# Mutations in a nanobody designed against a DUF3850 domain-containing protein

The target was a DUF3850 domain-containing protein from Thomasclavelia.

Target sequence: MVHEKLKMKGRHEIMIKTHELDVTASKFSELLESNYKIIKQNDYEQNDYILFREIETVEEEVSYTSKSQLTQIKQIINDEGIKEGYVLAVLNKI

Starting nanobody, numbered sequentially along the chain: QVQLVESGGGLVQAGGSLRLSCAASGRTDNITAMGWFRQAPGKEREFVAVVWLDGGNTDYAHSVKGRFTISRDNAKNTVYLQMNSLKPEDTAVYYCAVLVRRSPGILYFYWGQGTQVTVSS

The predicted pose of the binder on its target:
Amino acid sequence: MVHEKLKMKGRHEIMIKTHELDVTASKFSELLESNYKIIKQNDYEQNDYILFREIETVEEEVSYTSKSQLTQIKQIINDEGIKEGYVLAVLNKI
Amino acid sequence: QVQLVESGGGLVQAGGSLRLSCAASGRTDNITAMGWFRQAPGKEREFVAVVWLDGGNTDYAHSVKGRFTISRDNAKNTVYLQMNSLKPEDTAVYYCAVLVRRSPGILYFYWGQGTQVTVSS
């Protein structure tokens, strides 16, 4: 049994987070093709999850499709070759 | 804070069926999704099926589409996995999981203890 939470007595509980990212169908399809994704910088940490949820826009209304992909962050890369405000996430698809 | 109790696992012949159940209790008010993952010996845990509570949408791993059906009893915070046409490669420990929303864009997984499914040829 794998315990995915960290708990420190007397402090804020440190838990593995799952970040929810809404992505268009084309961006969702890119997940099928690589284990790397450039994403906007946030409080991502190694071993956090990113849950990608596919969205669609119909008549200016955004809604979720049924498609989602859970990934785990293996590494976050912030390199001078990456656009400011963004990071390269190395992901393991689950 | 959320407790999950799985049941329904066991030994079954190839081509047979099983129905897994998972009941959620405790702080259930912010659950956004319920689902199933599985882990075979020597392999990583993999996604099987999910139901989204805010619309009832479902999704499945490609390997189980057409054979497995996820469903939910809203009144009981219970999710089910009907597994038909079982194959030896479906042998795994099946984990119930829920996603709980704590803030915009931030979710946390809670996991059950797992229930063994063994499919013999």

All structures and outcomes described here were computed from predicted models of the binding interface, and none was measured.

## Candidate 1: Leu107Ser

Leu107, in the nanobody's CDR3, packed against target Thr18 and Glu20 and formed a backbone hydrogen bond with Thr18. With serine in its place, the candidate ranked higher than the starting design and became the reference. Ser107 kept the backbone bond and added a hydrogen bond to Glu20, which probably made up for the lost packing in this setting.

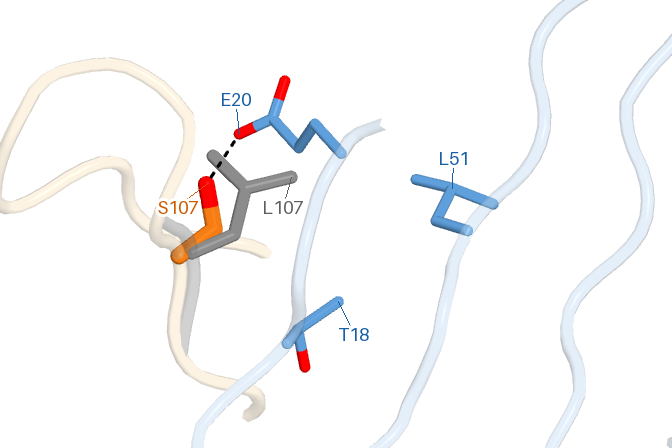
Leu107Ser, with the old side chain in gray, the new one in orange and target Thr18, Glu20 and Leu51 in blue. These views use one predicted model apiece and draw its polar contacts as dashes; the text follows the consensus of the predictions, so the two can differ.

## Candidate 2: Ile106Val

Ile106 in CDR3 lay against target Lys17 and His19. The valine candidate scored below the reference and was dropped. Val106 still reached Lys17 but lost His19, suggesting that isoleucine's extra carbon helped span the two.

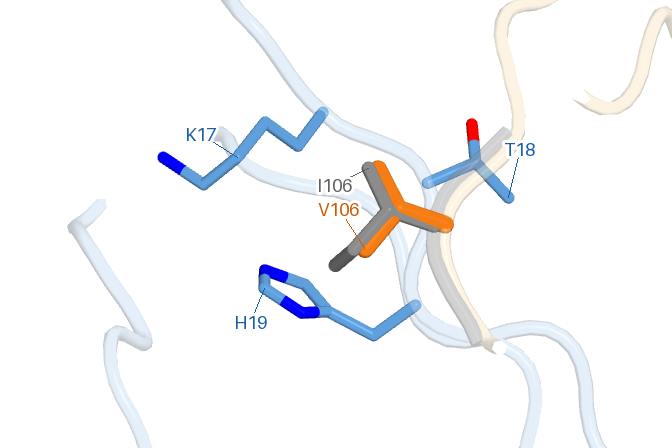
Ile106Val beside target Lys17, Thr18 and His19.

## Candidate 3: Asp59Gln and Leu99Ala

Asp59 in CDR2 grazed target Ser66, Lys67 and Ser68, while Leu99 in CDR3 packed against target Thr18. Mutating both gave a far lower rank, and the reference stood. No reliable binding arrangement was predicted. The loss of a negative charge near Lys67 or of nonpolar bulk against Thr18 could have been responsible, but the two were not separated.

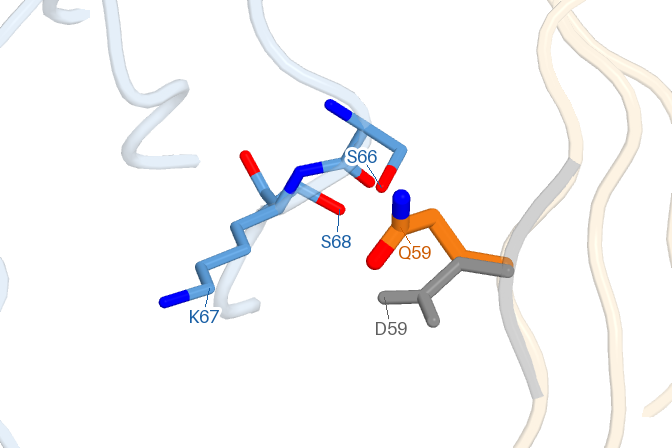
Asp59Gln near target Ser66, Lys67 and Ser68, with the candidate laid onto the reference pose.

## Candidate 4: Gly105Lys

Gly105 in CDR3 was hydrogen-bonded to target Glu20, backbone to backbone. The lysine candidate ranked lower and was not kept. Lys105 preserved that bond and formed a salt bridge with target Asp22, but the salt bridge between nanobody Asp54 and target Arg53 disappeared. The new charge pair apparently did not offset the changes elsewhere.

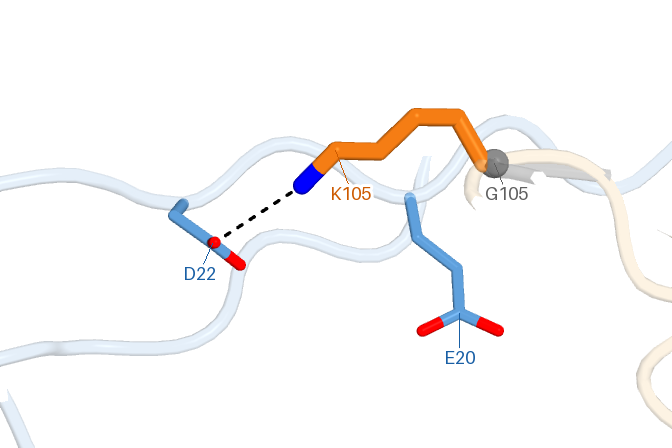
Gly105Lys with target Glu20 and Asp22.

## Candidate 5: Asp54Tyr and Tyr110Arg

In the reference, Asp54 in CDR2 formed a salt bridge with target Arg53, and Tyr110 in CDR3 had no persistent target contact. This pair of mutations scored below the reference and was discarded. Tyr54 found no stable partner, and Arg110 only brushed target Met15. A charge pair had been given up for very little, which may explain the result.

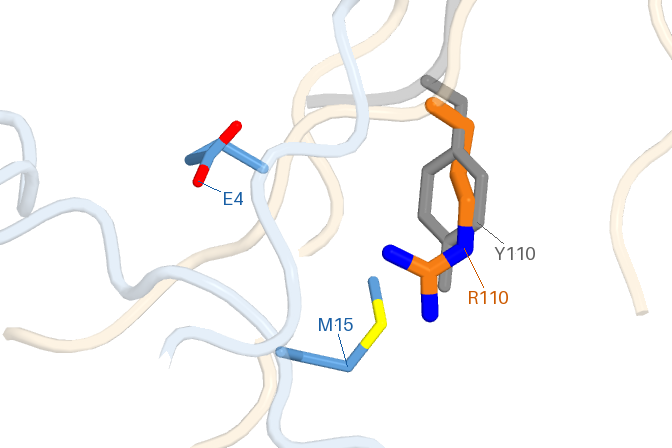
Tyr110Arg near target Glu4 and Met15.

## Candidate 6: Asp54Gly and Tyr110Arg

Here glycine replaced Asp54, the partner of target Arg53, and arginine again replaced the unengaged Tyr110. The candidate ranked lower, leaving the reference unchanged. Gly54 made no lasting contact, and the nanobody shifted on the target. Arg110 formed a salt bridge with target Glu13, and framework Phe47 gained a backbone hydrogen bond with target Ile94. These gains seemingly fell short of what the shift or the lost bridge cost, although neither mutation was tested alone.

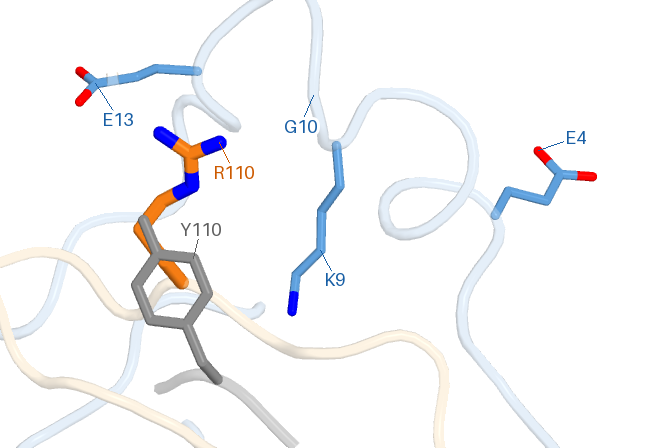
Tyr110Arg with target Glu4, Lys9, Gly10 and Glu13.

## Candidate 7: Ser107Lys

Ser107 was hydrogen-bonded to target Glu20 and, through its backbone, to target Thr18. Lysine put the candidate far below the reference, and it was set aside. The prediction yielded no dependable pose. Although Glu20 offered an opposite charge, a long, positive side chain may have fitted poorly in a site that was also near target Arg53.

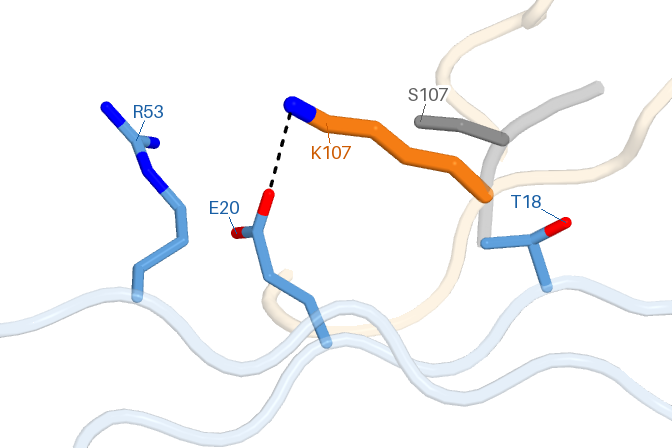
Ser107Lys among target Thr18, Glu20 and Arg53.

## Candidate 8: Gly105Ala and Phe109Arg

Gly105 supplied the backbone bond to target Glu20, and Phe109 in CDR3 packed against target Tyr49 and Leu70. The double mutant ranked far lower and was not carried forward. It could not be placed on the target with confidence. Putting arginine's charge against a largely nonpolar patch was a plausible cause, though this candidate alone could not exclude the alanine.

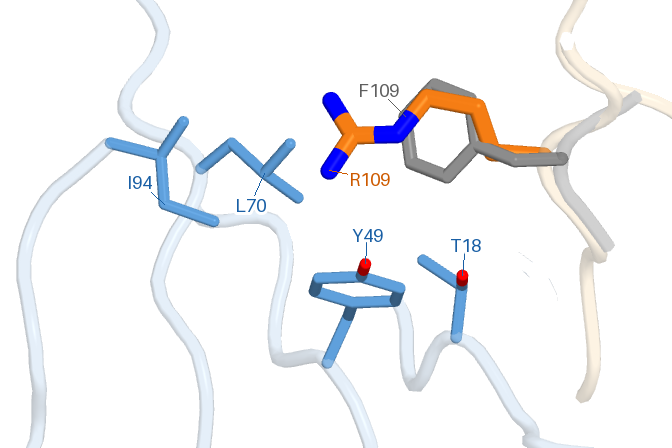
Phe109Arg near target Thr18, Tyr49, Leu70 and Ile94, with the candidate superimposed on the reference pose.

## Candidate 9: Gly105Ala

The same mutation of Gly105, the backbone partner of target Glu20, was then made alone. It scored below the reference and was also dropped. Ala105 kept the backbone bond, and nanobody Ser107 gained packing on Glu20, but Asp54 lost its bridge to target Arg53, as it had with Lys105. A side chain at 105 may have altered how this version of the nanobody sat. The decline was smaller than in candidate 8, implicating Arg109 in that larger loss.

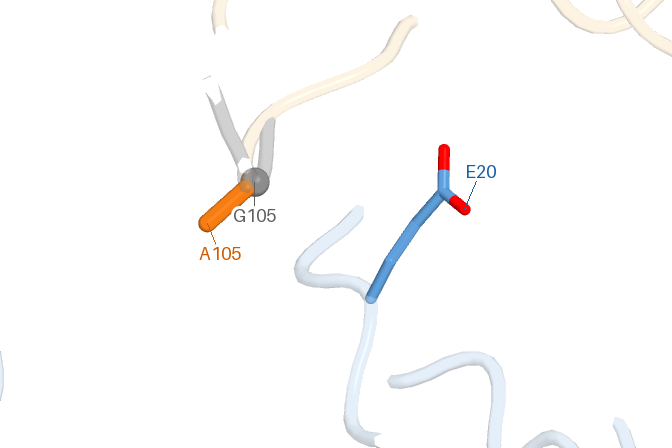
Gly105Ala next to target Glu20.

## Candidate 10: Leu99His

Leu99 rested against target Thr18. With histidine there, the design ranked lower, and the reference was retained. His99 packed against target Thr18, Glu20 and Leu51 and hydrogen-bonded to Glu20. Framework Arg45 gained packing on target Ile94, and nanobody Ser107 and Phe109 formed new hydrogen bonds with Thr18.

However, nanobody Gly105 lost its backbone bond to Glu20, Ile106 left target His19, and Trp52 left Leu51. The polar ring appeared to win its contacts at the expense of the existing fit between CDR3 and the target strand.

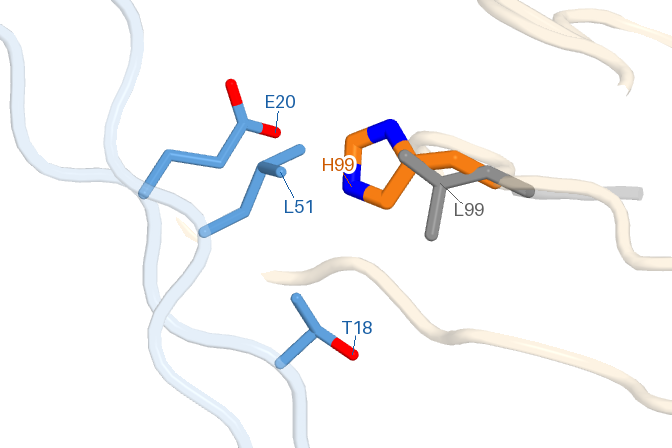
Leu99His with target Thr18, Glu20 and Leu51.

## Candidate 11: Thr58Ile and Ile106Pro

Thr58 in CDR2 made marginal contact with target Ser66, and Ile106 packed against target Lys17 and His19. Together the mutations scored far below the reference and were abandoned. No trustworthy complex emerged. Proline restricts the backbone and lacks an amide hydrogen, so it may have distorted the segment that paired with the target strand, but a contribution from Ile58 remained possible.

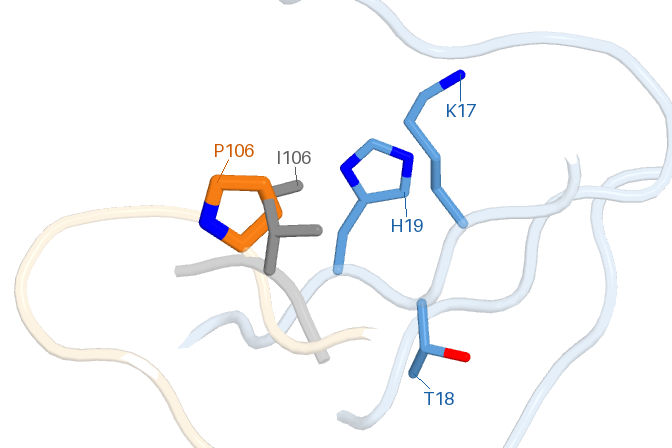
Ile106Pro beside target Lys17, Thr18 and His19.

## Candidate 12: Gly105Arg and Ser107Phe

Gly105 and Ser107 made backbone bonds to target Glu20 and Thr18, respectively, and Ser107 also hydrogen-bonded to Glu20. Their joint replacement ranked far lower, so the reference held. The model gave no reliable pose. Two large side chains had entered a closely paired segment, and crowding by either or both was a possible explanation.

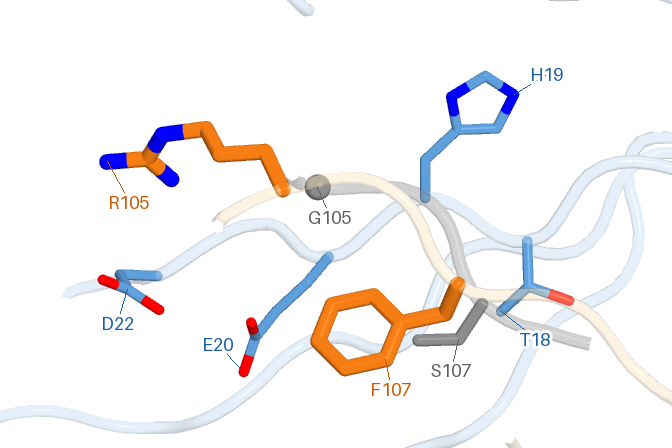
Ser107Phe and Gly105Arg along target Thr18, His19, Glu20 and Asp22.

## Candidate 13: Gly105Arg and Phe109Leu

This candidate changed Gly105, bonded to the backbone of target Glu20, and Phe109, packed against target Tyr49 and Leu70. It scored above the reference and replaced it. Arg105 and Leu109 retained those contacts, while framework Trp111 gained a hydrogen bond to Tyr49 and packing on Leu70.

The smaller leucine may have made room for Trp111 while keeping the patch nonpolar, but neither mutation could be credited alone. Since Arg105 was accommodated here, Phe107 became the likelier source of trouble in candidate 12.

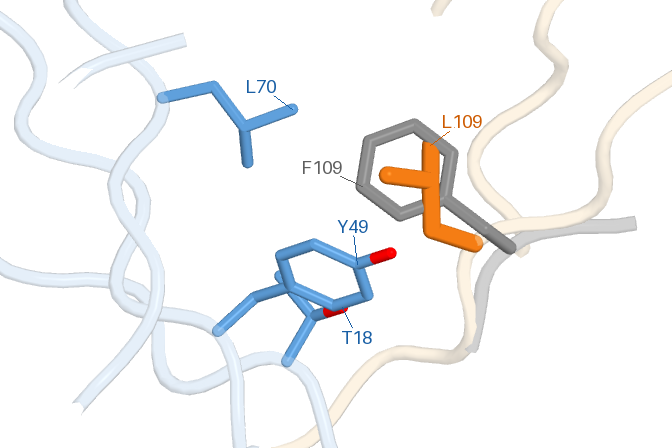
Phe109Leu with target Thr18, Tyr49 and Leu70.

## Candidate 14: Asp59Leu

In the new reference, Asp59 packed against target Ser66. Leucine at this position ranked far lower and was not adopted. Again, no binding arrangement was predicted with confidence. The modest original contact did not explain so large an effect. Together with candidate 3, the result suggested that a short, acidic side chain suited the polar target loop containing Ser66 and Lys67.

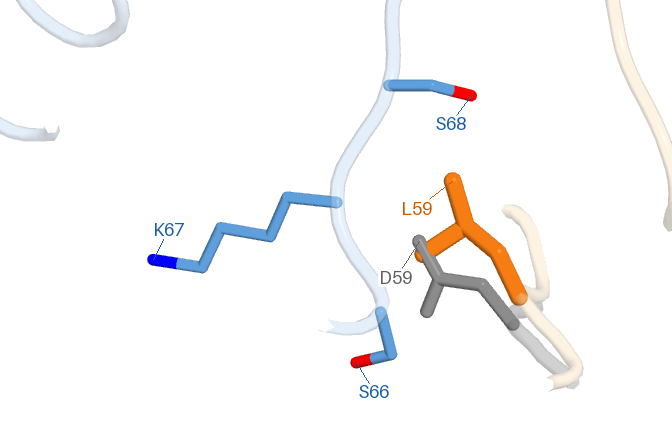
Asp59Leu near target Ser66, Lys67 and Ser68.

## Candidate 15: Ser107Leu

This mutation restored the starting residue in place of Ser107, which was hydrogen-bonded to target Glu20 and the backbone of target Thr18. The candidate ranked higher and became the reference. Leu107 kept the backbone bond and packed against Thr18. Nanobody Arg105 gained a salt bridge with Glu20, while Leu109 lost contact with target Leu70.

The reversal of candidate 1 indicated that the preference at 107 depended on its neighbors. With arginine available to engage Glu20, serine's hydroxyl was probably less useful than leucine's packing.

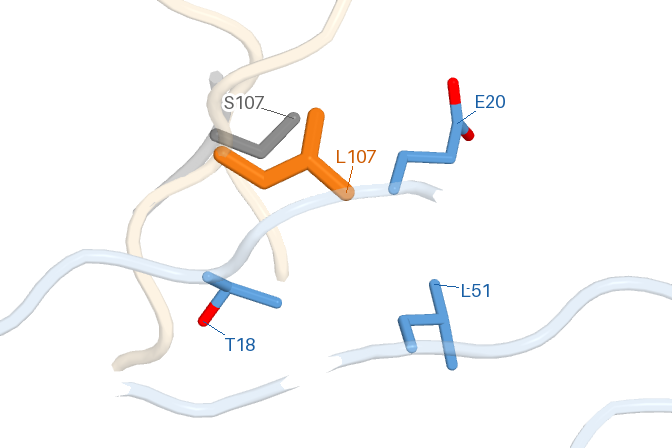
Ser107Leu with target Thr18, Glu20 and Leu51.

## Candidate 16: Asp54Glu and Leu99Phe

By this stage Asp54 had no persistent target contact, and Leu99 still packed against target Thr18. The double mutant scored above the reference and was carried forward. Glu54 remained unengaged, whereas Phe99 packed against target Thr18, Leu51 and Leu70. Framework Arg45 gained contact with target Ile94, and nanobody Tyr108 lost its packing on target Ile16 and Lys17.

The contacts pointed to Phe99, a ring that could cover nonpolar surface without histidine's polar atoms, although the mutation was not isolated.

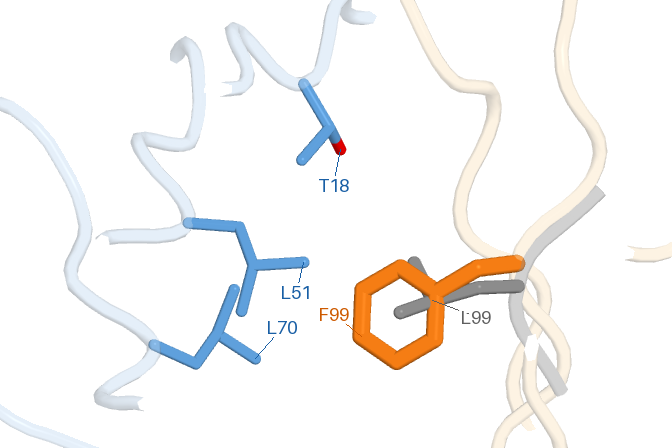
Leu99Phe against target Thr18, Leu51 and Leu70.

## The final design

Candidate 16 was the best overall, ranking far higher than the starting design with a confidently predicted interface. It differed from the start by Asp54Glu, Leu99Phe, Gly105Arg and Phe109Leu.

Final sequence: QVQLVESGGGLVQAGGSLRLSCAASGRTDNITAMGWFRQAPGKEREFVAVVWLEGGNTDYAHSVKGRFTISRDNAKNTVYLQMNSLKPEDTAVYYCAVFVRRSPRILYLYWGQGTQVTVSS

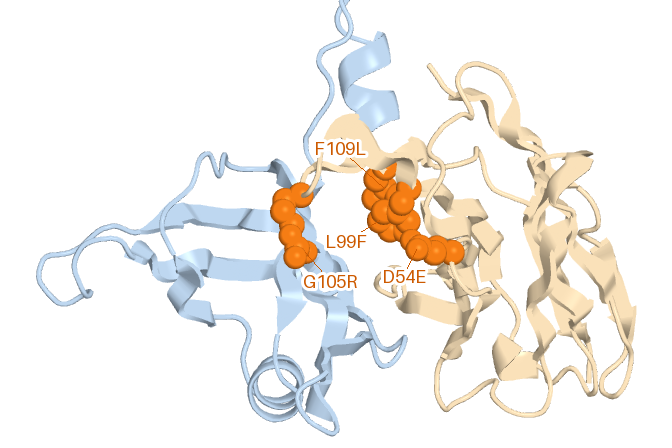
The final complex, with the target in pale blue, the nanobody in pale orange and the side chains that differ from the start as orange spheres.

## What the predictions favored against this target

The predictions favored a CDR3 paired with the target strand, through backbone bonds from nanobody positions 105 and 107 to target Glu20 and Thr18. Between them, isoleucine at 106 spanned target Lys17 and His19 better than valine. Position 107 suited serine beside Gly105, but leucine once Arg105 and Leu109 were present. In the final design, Arg105 formed salt bridges with target Glu20 and Asp22, and Arg101 also bridged to Glu20.

Nonpolar side chains were favored over the patch formed by target Tyr49, Leu51, Leu70 and Ile94. Nanobody Phe99 and Leu109 covered it along with framework Phe37 and Trp111, and Leu109 again reached Leu70 in the final model. In CDR2, Trp52, Thr58 and Asp59 met target Ser66, and aspartate was the preferred residue at 59. The salt bridge from position 54 proved dispensable in the later references.

The predictions argued against lysine at 107, leucine at 59, histidine at 99, and alanine or lysine alone at 105. Arginine at 109, phenylalanine at 107 and proline at 106 also appeared unfavorable, though each was tested only alongside another mutation. A new hydrogen bond or salt bridge did not by itself raise the rank, and it tended to accompany improvement only when the backbone pairing and nonpolar packing were largely preserved.